The target was an IS200/IS605 family transposase from Bradymonas sediminis.

Target sequence: MSFTRLRYHIVFATKYRARWISPAVEEVLYPVLGKVINDIGGQSIRINGVEDHVHLVCALPPSLCIDDSIRAMKSQSTCAIRRHFEHLSFFKWQRGFGCFTLNPVDMRGILAYVENQKQHHRRRDELQAMWERVEAR

Starting nanobody, numbered sequentially along the chain: EVQLVESGGGVVQPGGSLRLSCAASGSTSGVLAMAWYRQAPGKQRELVALIRSSGSTYSADSVKGRFTISRVNAKDTVYLQMNSLRPEDTALYYCYMLLRRGDDLVAYWGQGTLVTVSS

Predicted structure:
């Protein structure tokens, strides 16, 4: 038997950084993302975001491929949004993601950062630069 | 199932007020949120205001300070109080309800009530 504590901060954005994620969309999107994380054997810890991206803090078991896990999150949330909001039938996530391992001593700071995302939306330039580095690889 | 019926739309002069109401009938247990959307001709449907089961509310920037969403205790009725109306508020206004049914989320939309702001 193995003992693991694998926690991640995951970020992904809407296609074109479009501002599709209104509060009504959040009421569908966030529970769906949490359910997907739990269904694949992970633990959803915190989810927040703004109109064009989401931040997730979760634990995942060592048996899961990160890429496959995030693909499931994107696929199922896209389906849910399109089904619930006919006027968003074109909803789509941008290809790629940020995924960062978390030190246990950093958890309080990261959770606070994620909780305050709607107040931190001015840090979009930093997220964009990170996203561009991800895509260049 | 759930049916949503909007009422209170009409024609009003700029600067006037209207109160929209949305009555829900049917199996309404598990409500997570209710909202008002609007759609003007040639434009996409947009969220105007939302109230969560917790009581917390949201209003779009274009209507903040002028429109107030509220819910009457012990009723499945939501209201949108619309003050200081402008011609650009002219639209078909839709009621929206989100419910949890077991592990699923289910949404219902009303048919809409027309608000026209003109002299």

All structures and outcomes described here came from computation, not from measurements of binding.

## Variant 1: positions 100 and 105

Mutating R to L at position 100 and L to N at position 105, both in CDR3, was predicted to weaken binding greatly. R100 had only grazed target P31, whereas L105 had rested against target V28 and made a backbone hydrogen bond to target H84. The variant had no reliable pose. Polar asparagine may suit V28 poorly, but neither mutation was isolated.

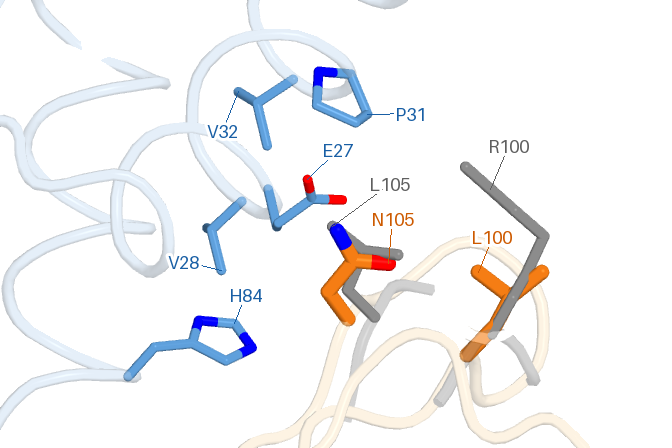
L to N at 105 and R to L at 100 near target V28, P31 and H84, with old side chains gray, new ones orange and target residues blue. The close-ups each come from a single predicted structure, whose polar contacts are dashed; some don't hold up in repeat predictions, and the text doesn't count them.

## Variant 2: positions 96 and 105

Y to H at position 96 with L to A at position 105, again in CDR3, gave a far poorer predicted binder. Y96 had lain against target F85, and L105 against target V28. No dependable complex emerged, perhaps because both replacements offered less hydrophobic surface.

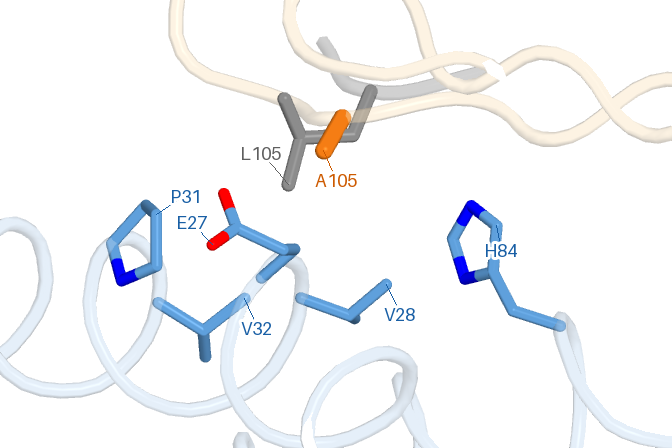
L to A at 105, with target V28, P31 and H84.

## Variant 3: positions 33 and 58

Combining A to L at position 33 in CDR1 with Y to R at position 58 in CDR2 was predicted to be strongly deleterious. A33 had sat at the edge of target E27, and Y58 against target P23. The pose became uncertain. Crowding by leucine or loss of the aromatic ring against proline could each explain this.

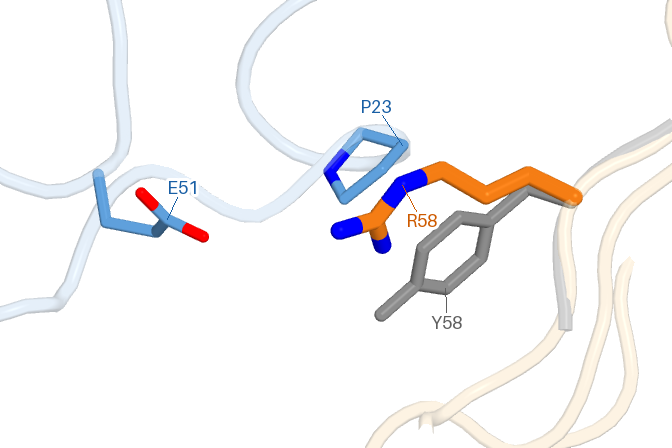
Y to R at 58, overlaid on the earlier pose, with target P23 and E51.

## Variant 4: position 33

A to S at position 33 was predicted to strengthen binding, and this variant became the reference. Serine turned alanine's marginal contact into a hydrogen bond with target E27, supplying a donor to the carboxylate with little added bulk. That apparently outweighed the loss of packing between binder R52 and target E27, and between binder D103 and target K35.

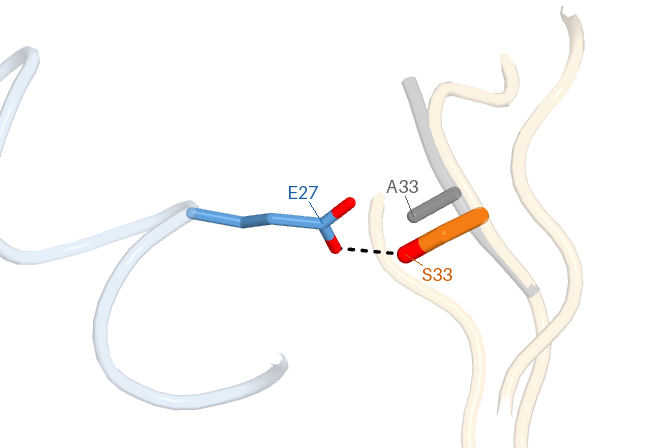
A to S at 33, beside target E27.

## Variant 5: position 32

In CDR1, L to K at position 32 was predicted to be neutral, so the reference stood. Leucine had made no consistent target contact. Lysine reached target E27 but formed no salt bridge, despite its complementary charge.

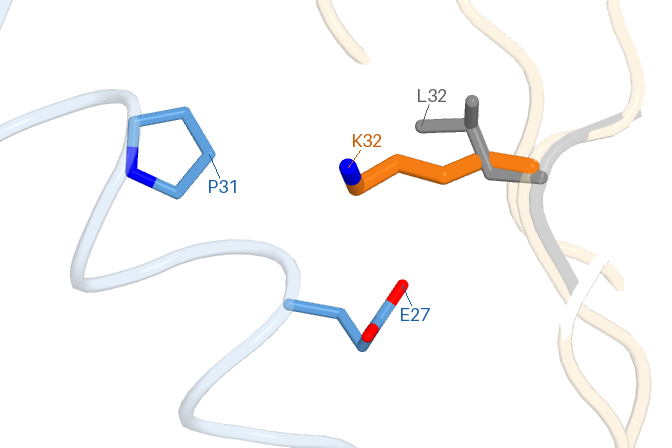
L to K at 32, with target E27 and P31.

## Variant 6: position 33

Changing S to E at position 33 produced a much poorer predicted binder. Serine's hydrogen bond to target E27 gave way to an unsettled pose. Glutamate was probably too long for this spot, and its negative charge would also repel E27.

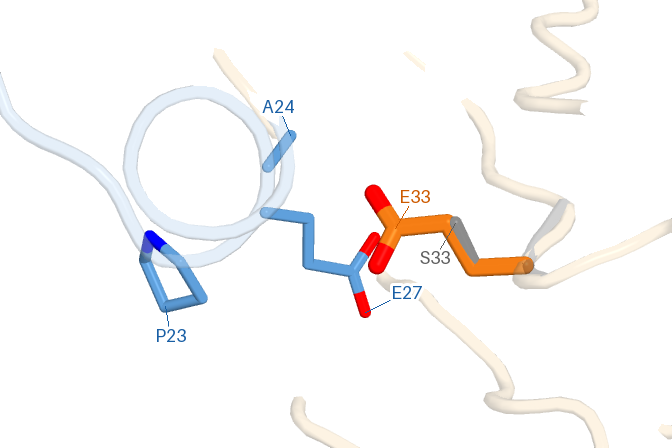
S to E at 33, overlaid on the earlier pose, with target P23, A24 and E27.

## Variant 7: position 33

S to H at position 33 was predicted to weaken binding sharply. Histidine can donate a hydrogen bond, as serine did to target E27, yet no convincing pose was found. Alongside the glutamate and leucine variants, this suggested room for only a small side chain.

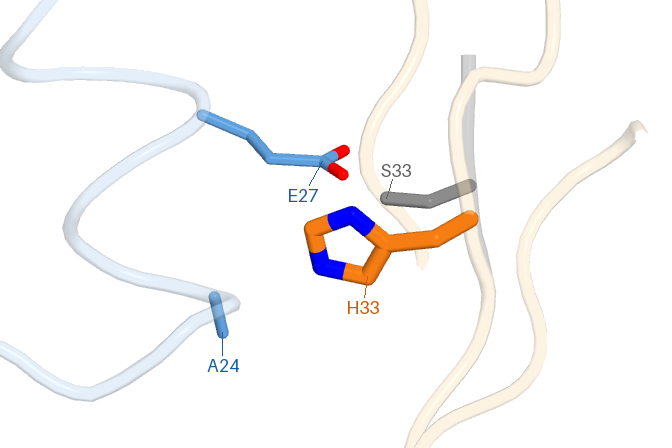
S to H at 33, with target A24 and E27.

## Variant 8: positions 31 and 107

V to F at position 31 in CDR1 and A to S at position 107 in CDR3 were together predicted to be beneficial, and both entered the reference. Neither residue at 31 consistently contacted the target. S107 kept alanine's packing against target H84 and added a hydrogen bond to it, while binder L105 lost its backbone bond to H84. Binder L50 and R52 gained packing against target P23 and E27, respectively. The new hydrogen bond was a plausible cause, though neither mutation was tested alone.

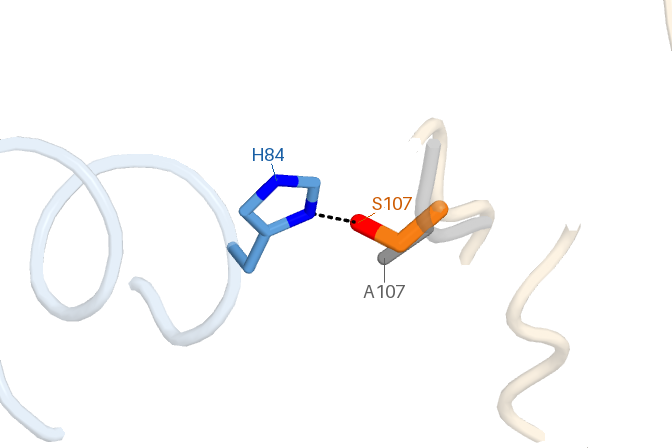
A to S at 107, beside target H84.

## Variant 9: position 32

With L to I at position 32, predicted binding was essentially unchanged, and the reference was kept. Both isomers only brushed target E27, although binder R52 lost its packing there. As with lysine, position 32 appeared tolerant.

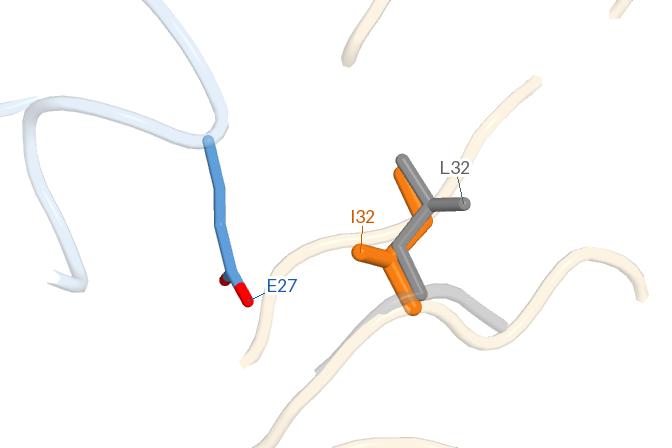
L to I at 32, beside target E27.

## Variant 10: position 105

L to V at position 105 made a poorer predicted binder. Leucine had packed against target V28, whereas the shorter valine met target H84 instead. Hydrophobicity alone thus seemed insufficient without the length to reach V28, consistent with the earlier variants carrying asparagine or alanine here.

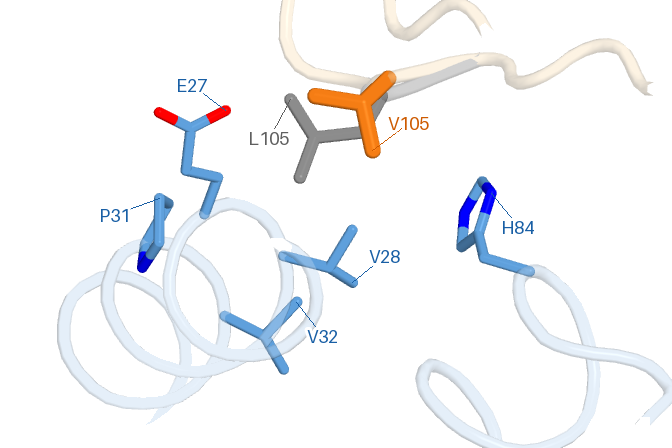
L to V at 105, with target V28 and H84.

## Variant 11: position 52

The CDR2 mutation R to V at position 52 was predicted to be highly deleterious. Arginine had lain along target E27 and formed a salt bridge with it. Valine has neither that reach nor that charge, which likely explained why no reliable pose remained.

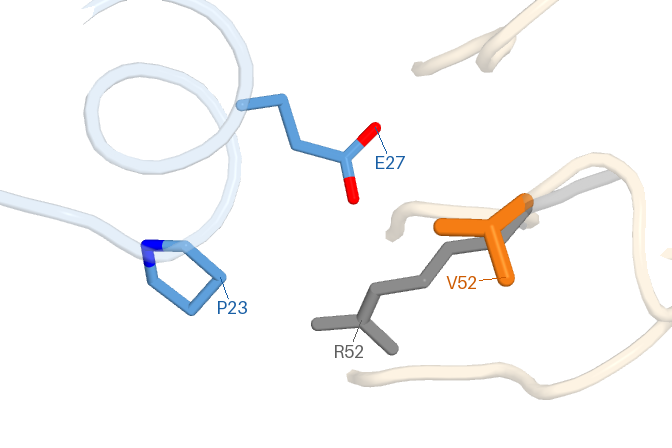
R to V at 52, overlaid on the earlier pose, with target P23 and E27.

## Variant 12: position 107

Replacing S with H at position 107 was predicted to weaken binding substantially. Like serine, histidine packed against target H84 and hydrogen-bonded to it, so the contacts did not explain the drop. The ring may have been harder to accommodate than alanine or serine.

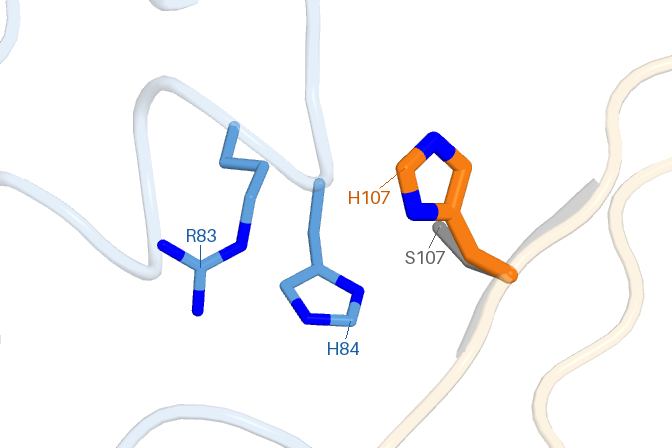
S to H at 107, with target R83 and H84.

## Variant 13: positions 50 and 98

L to H at position 50 in CDR2, paired with L to W at position 98 in CDR3, yielded a far poorer predicted binder. L50 had contacted target P23, and L98 had covered target E27 and V28. The complex could no longer be placed with confidence. Histidine's polarity, tryptophan's bulk or both may have disrupted the fit.

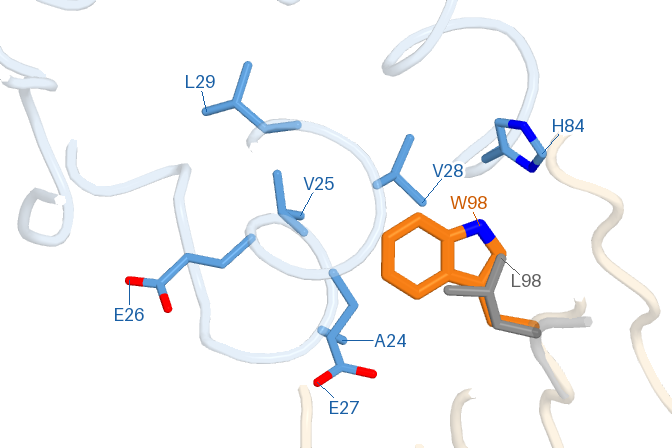
L to W at 98, overlaid on the earlier pose, with target A24, E27, V28 and H84.

## Variant 14: positions 96 and 103

Y to T at position 96 and D to A at position 103, both in CDR3, were jointly predicted to be neutral and were not carried forward. Threonine gave up tyrosine's contact with target F85, while alanine, like aspartate, only skimmed target K35. Binder framework residue R45 also lost a salt bridge with target E86. These interactions appeared dispensable, unless the mutations offset each other.

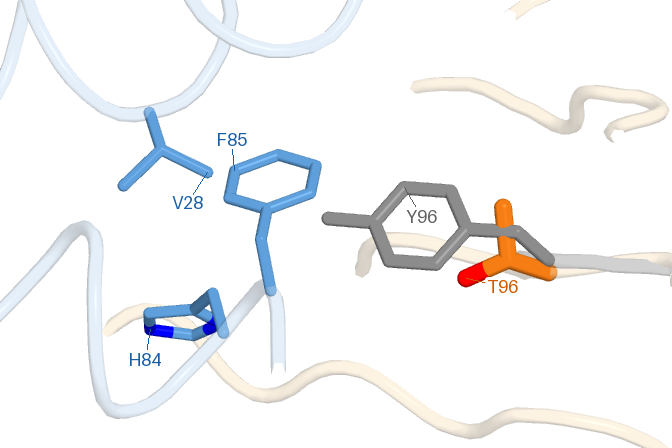
Y to T at 96, with target V28, H84 and F85.

## Variant 15: positions 58 and 100

Mutating Y to V at position 58 and R to W at position 100 was predicted to weaken binding severely. Valine retained little of tyrosine's contact with target P23. Tryptophan spread over target P31, V32 and K35, where arginine had only grazed P31. Binder L32 and L50 gained packing against target P31 and E27, respectively, and binder D103 formed a salt bridge with target K35. However, binder Y37 and R45 lost contact with target H87, and R45 lost its bridge to target E86. The added contacts apparently could not repay the losses at P23 and H87.

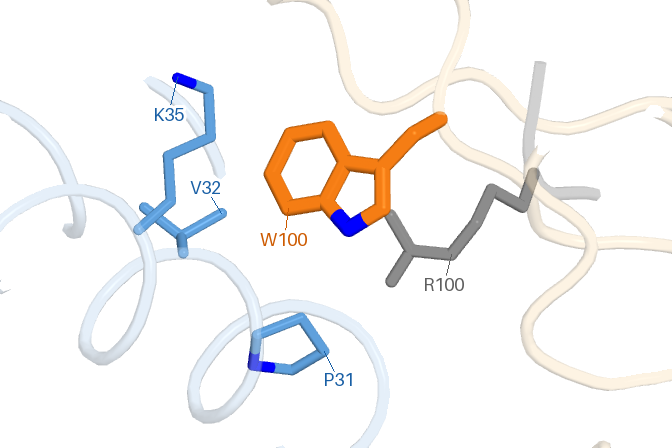
R to W at 100, with target P31, V32 and K35.

## Variant 16: positions 50 and 52

In CDR2, L to I at position 50 with R to H at position 52 was predicted to be very deleterious. L50 had rested on target P23, and R52 had been paired with target E27. No trustworthy pose was obtained. Histidine, shorter and mostly uncharged, probably could not replace the salt bridge, echoing valine at 52, although isoleucine may also have contributed.

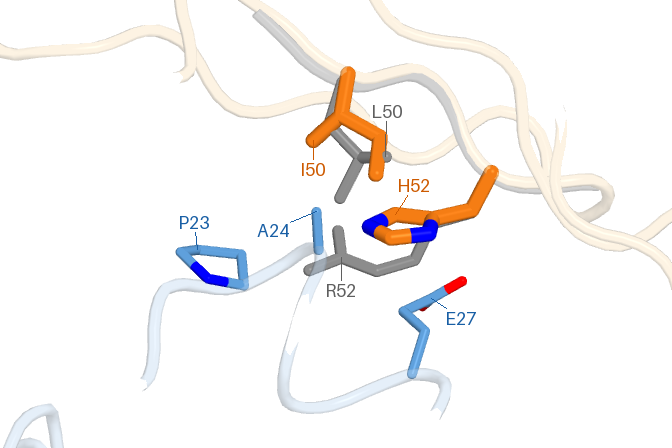
R to H at 52 and L to I at 50, overlaid on the earlier pose, with target P23, A24 and E27.

## The final design

The best design was variant 8, carrying V to F at position 31, A to S at position 33 and A to S at position 107. It was a much better predicted binder than the starting nanobody, with a confidently modelled interface.

Final sequence: EVQLVESGGGVVQPGGSLRLSCAASGSTSGFLSMAWYRQAPGKQRELVALIRSSGSTYSADSVKGRFTISRVNAKDTVYLQMNSLRPEDTALYYCYMLLRRGDDLVSYWGQGTLVTVSS

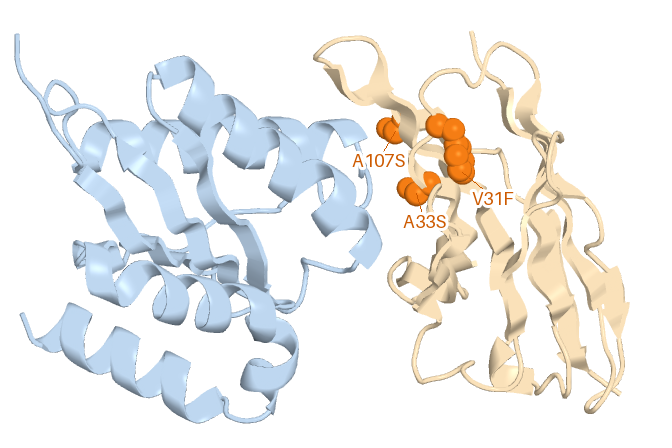
The final complex, with the target pale blue, the binder pale orange and side chains differing from the start as orange spheres.

## What the predictions favored

At target E27, the predictions favored a long, positive side chain at binder position 52 and a small hydrogen-bond donor at 33, supplied by arginine and serine. At target V28, they favored leucine at binder position 105, with binder L98 alongside. Target H84 was suited by a small residue at binder position 107, where serine added a hydrogen bond.

Hydrophobic and aromatic side chains completed the interface. Binder L47, L50 and Y58 covered target P23, and binder Y37 and L47 met target A24. Framework residues Y37, R45 and W109 engaged target H87, with W109 also contacting target F85 and bonding to the H84 backbone. The framework was never mutated, and binder positions 50, 58 and 98 were changed only in pairs, so their individual importance remained uncertain.

Binder position 32, and probably 96 and 103, allowed some freedom. The predictions argued against bulk at 33 or 107, shortening L105, removing the charge of R52, and trading contacts at target P23 and H87 for more coverage of target P31, V32 and K35.